A nanobody against a DUF7336 protein, mutation by mutation

An arginine on a helix, with a lysine one turn away, formed a positively charged landmark at one side of the binding site. Beside the helix lay strands bearing aromatic rings, isoleucines and more lysines. The target was a DUF7336 domain-containing protein from Bacillota, and the binder was a nanobody. All structures and effects on binding described here were predicted by computer, not measured in a laboratory.

Target sequence: MKIYALYHIYDDIVEEITYKQIKRIGYFKTKEECRDIIKIFKTYVGFRDYPESCFKIFEYEVGKEYWRKEFLP

Starting nanobody: EVQLVESGGGLVQAGGSLRLSCAASGFTFSNYAMYWYRQAPGKQRVVVASIDDDDYILYSNSVKGRFTISRDNAKNTVYLQMNSLKPEDTAVYYCAREDFIGGIIFDHWGQGTQVTVSS

This is the structural model for those sequences.
């Protein structure tokens, strides 16, 4: 079973340091549900002044363990 | 190895057009959302357009109606058609693939291509 995570992500600069601002909005059964939520959230304070492509959808498989070589030092 | 190579930048007068290309390799291109970002001098890099693996498209308000993102999965290429260019569009343009796994964002960027719009 696949699940879709909806996030809002952008780069922010504070005193010459770049870091990612990440807001988790929710988990949904379909990308279509995520997109319906984007249409609503893009009008909200905190979201409406950012590019819409800051809304990002990531696909995961329920019950799968996600270990990656990139997690090693 | 994921590789993204942008091309098609250049110098153009205001009102003109450019078409950017991003050739992708090292992954199953058709399975991923692709993004165009731009970074103007002294400013942070910001997303301007995205296209999902099912061709769902989003644009920033600053480029909507003027820019068109597209993909050709047979050629592993994403495009940005830029029309009605303005001096404020001057930037280095990057294509990107982004992953978010295990609480970590994995960004894959190209080297960028310069777009300069003169008045």
């Amino acid at each position: 079973m696949k699940i879709y995570a909806l996030y809002h992500i952008y780069d922010d600069i504070v005193e010459e340091i770049t870091y990612k601002q990440i807001k988790r909005i929710g988990y949904f059964k379909t990308k279509e549900e995520c997109r319906d939520i984007i249409k609503i959230f893009k009008t909200y304070v905190g979201f409406r002044d950012y590019p819409e492509s800051c809304f990002k959808i990531f696909e995961y498989e329920v019950g799968k363990e996600y270990w990656r070589k990139e997690f090693l030092p | 190895e994921v590789q993204l190579v942008e091309s098609g930048g250049g110098l153009v007068q205001a009102g003109g057009s450019l078409r950017l290309s991003c050739a992708a390799s090292g992954f199953t291109f058709s399975n991923y959302a692709m993004y165009w970002y731009r970074q103007a001098p002294g400013k942070q890099r910001v997303v301007v357009a995205s296209i999902d693996d099912d061709d769902y498209i989003l644009y920033s308000n600053s480029v909507k109606g003027r820019f068109t993102i597209s993909r050709d999965n047979a050629k592993n290429t994403v495009y940005l058609q830029m029309n009605s260019l303005k001096p404020e569009d001057t930037a280095v343009y990057y294509c990107a693939r982004e992953d978010f796994i295990g609480g970590i964002i994995f960004d894959h960027w190209g080297q960028g291509t310069q777009v300069t719009v003169s008045s």

Residues are numbered sequentially along each chain, not by an antibody scheme, and CDR1, CDR2 and CDR3 are the nanobody's variable loops. Each step was made on, and compared with, the working design, meaning the highest-ranked sequence up to that point.

Step 1 combined Y35D in CDR1 with L58N in CDR2 and ranked lower, so neither was kept. The binder's Tyr35 had only grazed target Ser53 and Lys56, while its Leu58 had rested against target Glu52 and Ser53 and made a backbone hydrogen bond to the serine. The variant could not be placed reliably on the target. Losing nonpolar surface may have hurt, but neither mutation could be singled out.

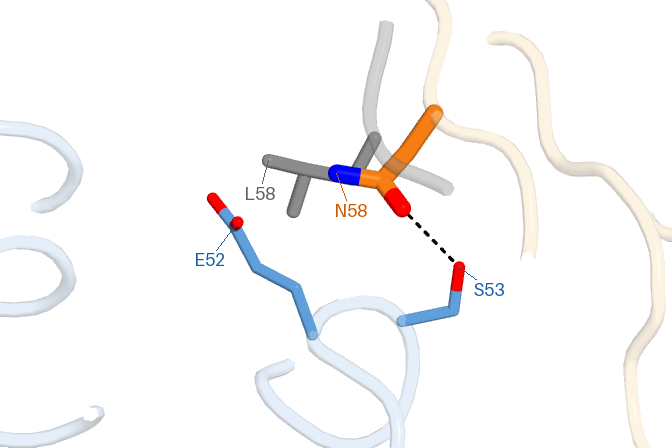
L58N beside target Glu52 and Ser53, with the old side chain in gray, the new one in orange and target residues in blue. In every panel, a dashed line is a polar contact in that particular model; the text goes by what most predictions agree on, which may be fewer bonds.

Step 2, D52E in CDR2, ranked lower and was dropped. The binder's Asp52 had formed salt bridges with target Lys31 and Arg35, the basic pair on the helix. Glutamate keeps the charge but adds a methylene group, which suggests that reach mattered here. With no dependable model of the new complex, that remained an inference.

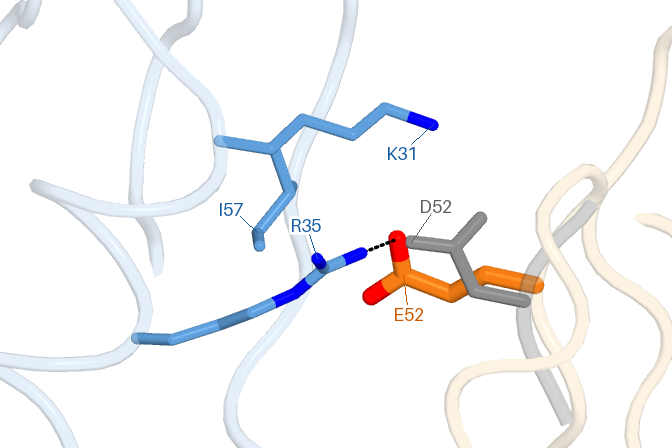
D52E with target Lys31, Arg35 and Ile57.

Step 3 paired D54P in CDR2 with I101T in CDR3, and the result ranked lower. The binder's Asp54 had made a salt bridge to target Arg35, and its Ile101 had leaned on target Arg68. Proline removes the charge and constrains the backbone, while threonine offers less hydrophobic surface. Either could have been responsible, and the variant's position on the target was uncertain. Both were discarded.

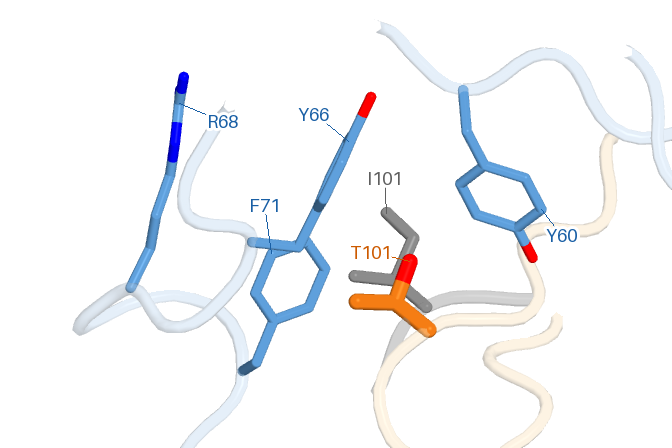
I101T with target Tyr60, Tyr66, Arg68 and Phe71.

In step 4, Y56L in CDR2 and F100V in CDR3 together ranked far lower, leaving the starting sequence as the working design. The binder's Tyr56 had lain against target Arg35. Its Phe100 had nestled among target Tyr7, Ile22 and Phe58, with a backbone hydrogen bond to target Tyr60. No trustworthy arrangement emerged for the variant. The smaller side chains plausibly left these surfaces poorly covered, though their effects could not be separated.

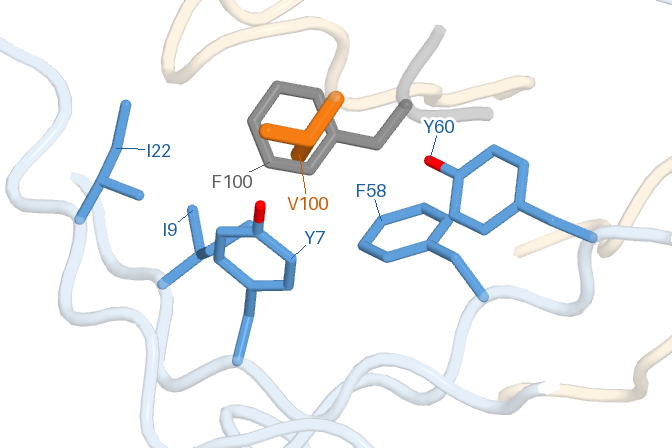
F100V with target Tyr7, Ile9, Ile22, Phe58 and Tyr60.

Step 5, F100M alone, ranked higher and became the working design. The binder's Met100 kept the contacts with target Tyr7 and Phe58 and the backbone hydrogen bond to Tyr60, but no longer reached Ile22. The contacts alone did not explain the gain. Methionine is hydrophobic, unbranched and flexible, so it may have settled against the target's rings more easily than a rigid phenyl group.

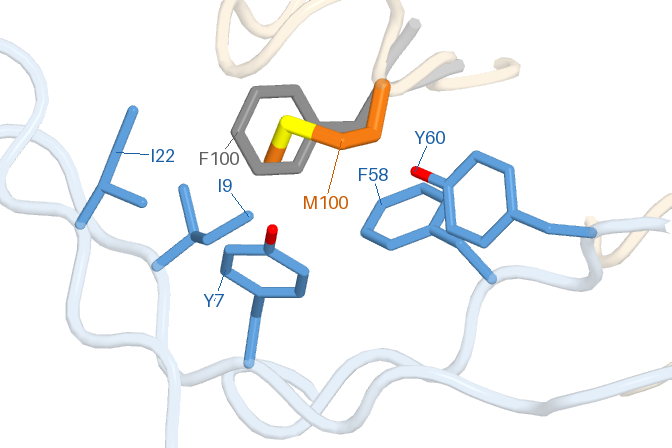
F100M with target Tyr7, Ile9, Ile22, Phe58 and Tyr60.

With Y56V in step 6, the design ranked lower, and tyrosine stayed. Valine still touched target Arg35, but the salt bridges shifted: target Lys31 passed from the binder's Asp52 to its Asp54, and the binder's framework Lys64 lost target Glu52. An aromatic ring can lie along arginine's flat, charged end, an interaction that a small branched side chain probably could not replace.

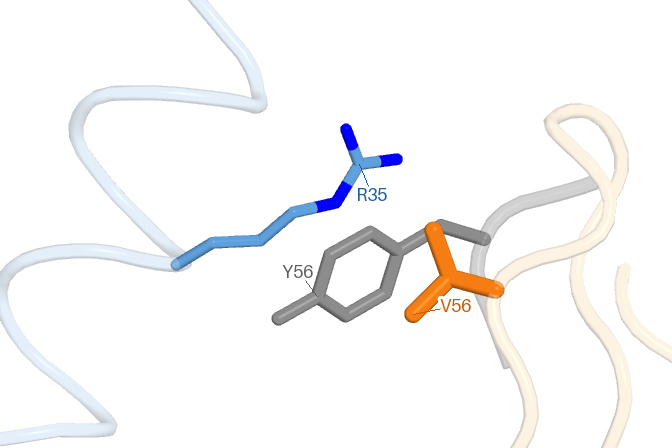
Y56V with target Arg35.

Step 7 introduced L58H, which ranked lower and was set aside. Histidine remained against target Glu52 but lost leucine's contact and backbone hydrogen bond with target Ser53. The binder's Ser50 also lost its hydrogen bonding to that serine, and its framework Val47 came away from target Pro51. The polar ring seems to have unsettled the whole patch, a reminder to look beyond the mutated residue.

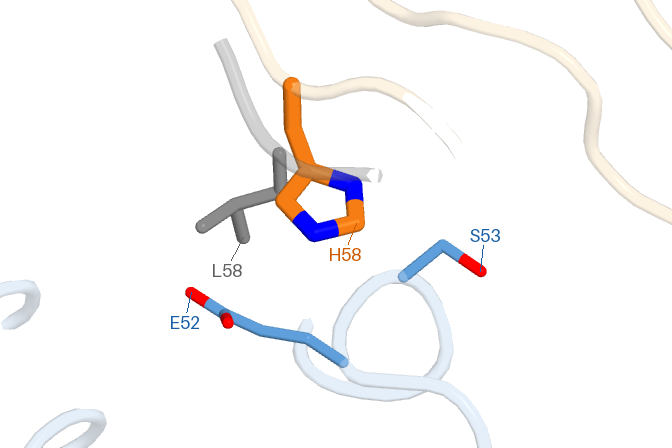
L58H with target Glu52 and Ser53.

Step 8, M100Y, ranked lower, so methionine was retained. The new tyrosine touched target Tyr7, Phe58 and Tyr60 and hydrogen-bonded to Tyr7, but the backbone hydrogen bond to Tyr60 disappeared. Elsewhere, the binder's Gln44 lost its hydrogen bond to the backbone of target Asp11, and its Ile105 parted from target Lys20. Accommodating the ring and its hydroxyl may have displaced the binder enough to outweigh the new interactions.

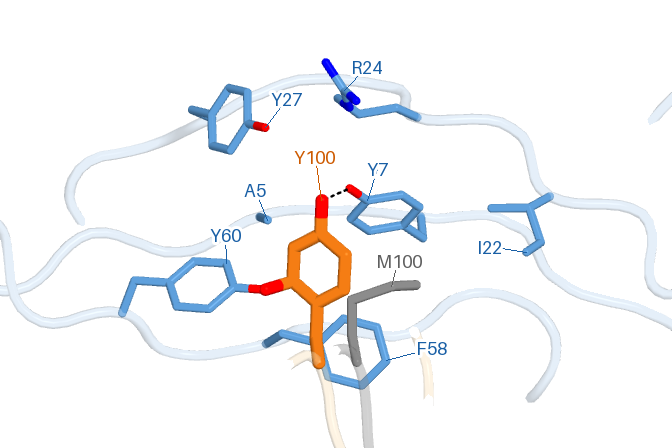
M100Y with target Ala5, Tyr7, Ile22, Arg24, Tyr27, Phe58 and Tyr60.

In step 9, D107E in CDR3 ranked higher and joined F100M in the working design. Both acids formed a salt bridge with Lys20 on a target strand, so no new partner accounted for the difference. The longer glutamate may have met the lysine with less strain. The same substitution had ranked lower at binder position 52, so even a conservative mutation depended on its surroundings.

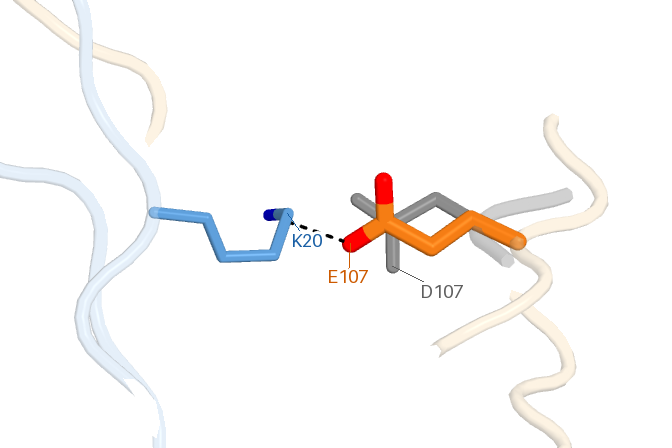
D107E with target Lys20.

Step 10, D54N, ranked far lower and was not kept. The binder's Asp54 had held a salt bridge with target Arg35, whereas asparagine merely brushed target Lys31 and Arg35. Asparagine is almost the same size and shape as aspartate but is neutral, so this comparison pointed fairly directly to a need for negative charge facing the helix.

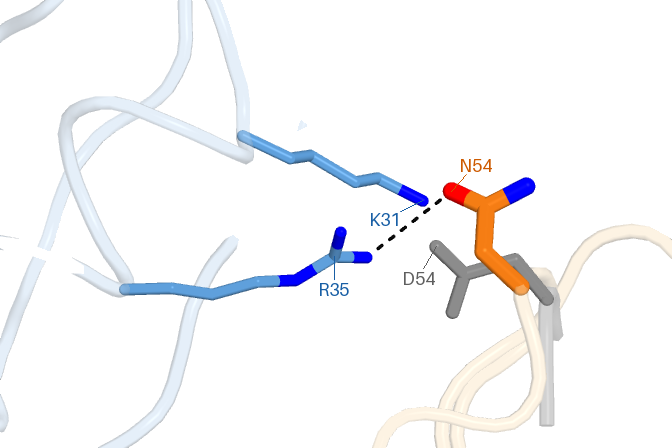
D54N with target Lys31 and Arg35.

F106I in CDR3, step 11, left the ranking about the same, and the working design kept phenylalanine. Old and new side chains alike sat against target Phe71. A hydrophobic group apparently sufficed for this contact, with no clear advantage in pairing ring with ring.

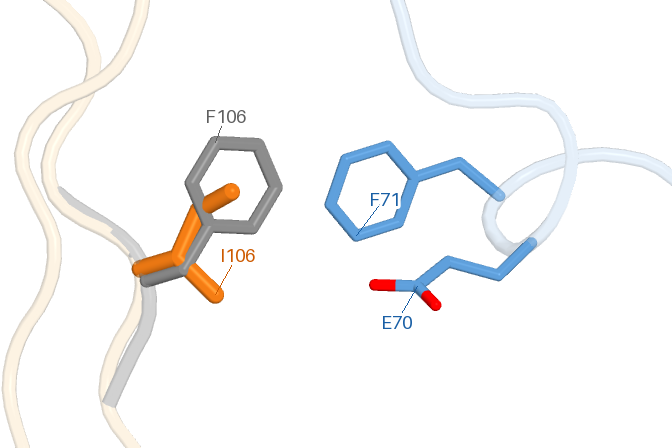
F106I with target Glu70 and Phe71.

Step 12, I105L in CDR3, ranked roughly level with the working design and was not adopted. Leucine met target Ile9, Lys20 and Ile22 just as isoleucine had. These side chains have the same volume and differ in where they branch, a distinction this surface seemed to tolerate.

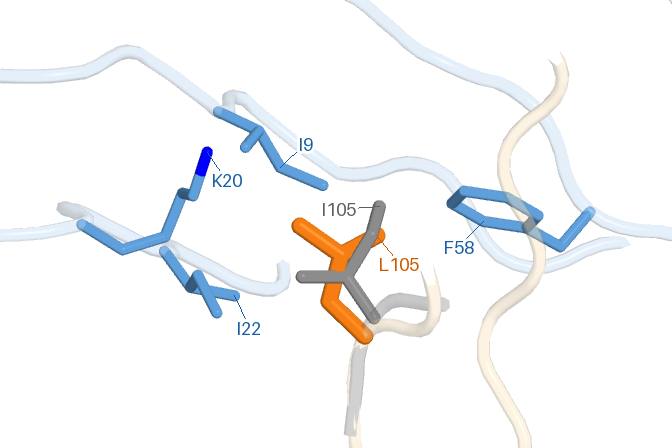
I105L with target Ile9, Lys20, Ile22 and Phe58.

Step 13 combined I57T in CDR2 with I105W and ranked higher, so both were carried forward. Binder position 57 had no consistent contact with the target before or after. The binder's Trp105 kept target Ile9 and Lys20, gave up Ile22 and extended to Lys56 and Phe58, while its Met100 picked up target Ile22. Broader coverage of the strands by tryptophan was the likelier explanation, but an indirect contribution from threonine could not be excluded.

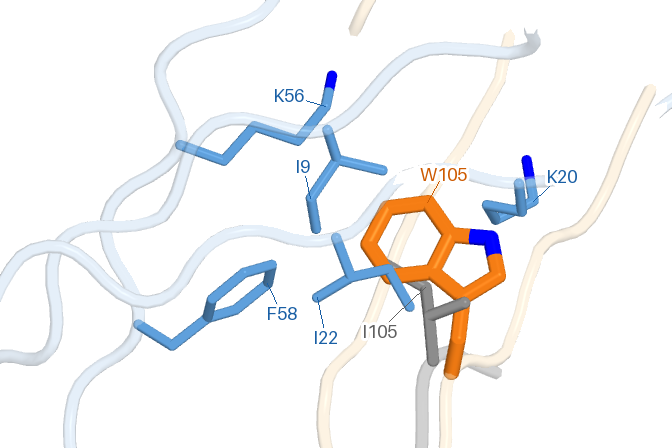
I105W with target Ile9, Lys20, Ile22, Lys56 and Phe58.

Step 14 applied Y56V to this updated design, where it again ranked lower and was dropped. Valine stayed in contact with target Arg35, and target Lys31 once more switched from the binder's Asp52 to its Asp54. This time the salt bridge between binder Lys64 and target Glu52 survived, which made the missing ring or the rearranged charges a more plausible common cause.

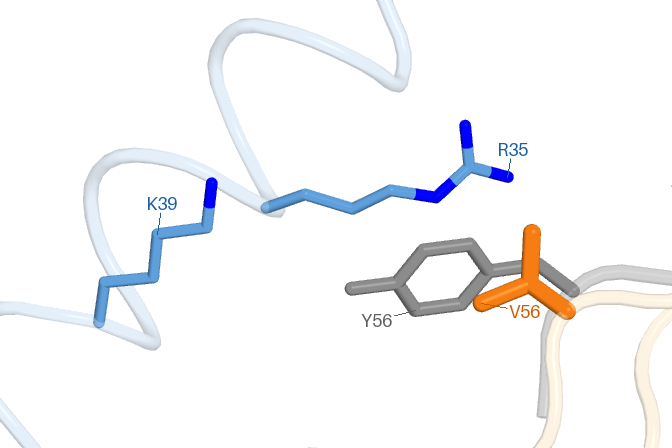
Y56V with target Arg35 and Lys39.

In step 15, W105Q ranked lower, and tryptophan remained. Glutamine still lay against target Ile9 and Lys20 and added a hydrogen bond to the lysine. However, it did not reach target Lys56 or Phe58, and the binder's Met100 lost target Ile22. The hydrogen bond apparently could not make up for tryptophan's broad surface, perhaps because water competes for such polar partners.

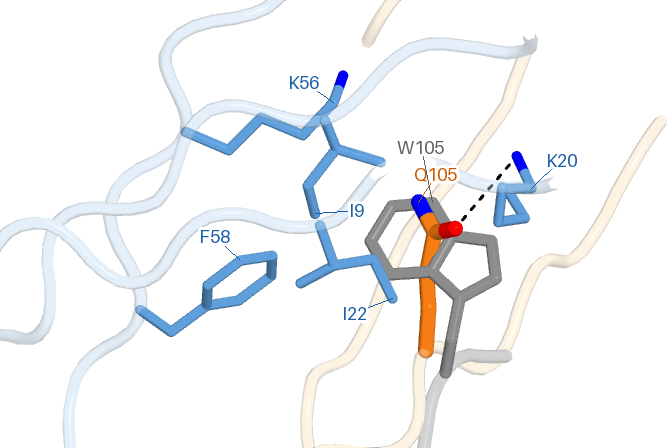
W105Q with target Ile9, Lys20, Ile22, Lys56 and Phe58.

Step 16, E98D in CDR3, ranked far lower and was discarded. The binder's Glu98 had both lain along target Lys56 and formed a salt bridge with it. Aspartate kept the salt bridge but rested against target Phe58 instead, and the binder's Met100 lost target Ile22. The shorter acid may have pulled the loop out of position to reach the lysine, although these modest changes did not fully explain so large a drop.

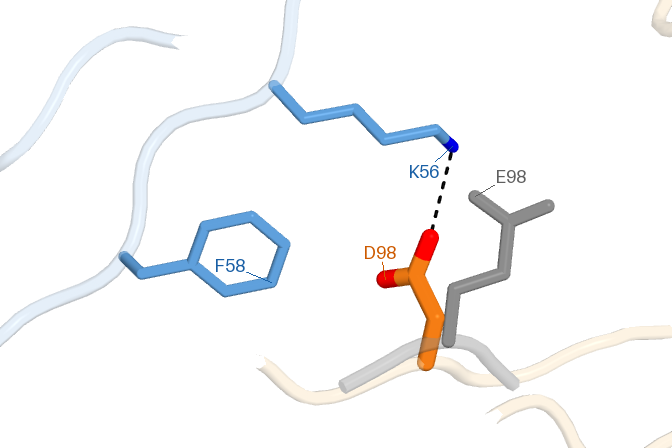
E98D with target Lys56 and Phe58.

The best design overall was the one from step 13, carrying I57T, F100M, I105W and D107E. It ranked far higher than the start, and its interface was predicted with confidence.

Final nanobody: EVQLVESGGGLVQAGGSLRLSCAASGFTFSNYAMYWYRQAPGKQRVVVASIDDDDYTLYSNSVKGRFTISRDNAKNTVYLQMNSLKPEDTAVYYCAREDMIGGIWFEHWGQGTQVTVSS

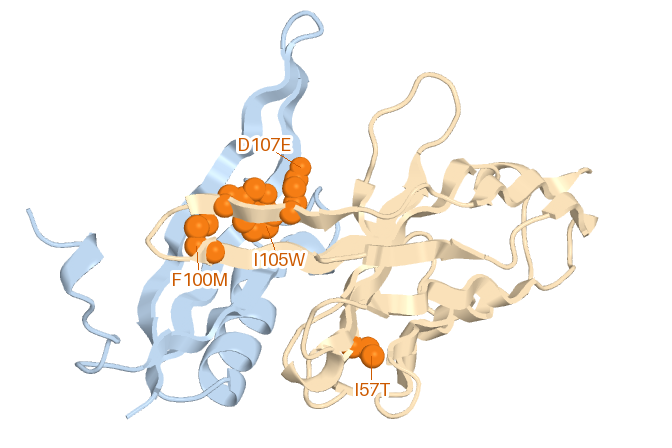
The whole final complex, with the target in pale blue, the binder in pale orange and side chains that differ from the start as orange spheres.

Against the target's helical Lys31 and Arg35, the predictions favored an acidic CDR2, with aspartate at position 52, a negative charge at 54 and tyrosine at 56. The binder's Asp53 also paired with target Lys31 but was never varied. Around target Pro51, Glu52 and Ser53, they favored keeping the binder's Leu58, supported by its untested Val47, Ser50, Ser60 and Lys64.

Against the target's strands, they favored a CDR3 with flexible methionine at 100 and broad tryptophan at 105, flanked by glutamates at 98 and 107 to reach target Lys56 and Lys20. Binder position 106 accepted either hydrophobic residue tried. For predicted binding, the clearest changes to avoid in the binder were neutralizing Asp54 and shortening Glu98, followed by lengthening Asp52, trading the ring at 56 for valine, and placing more polar side chains at 58, 100 or 105.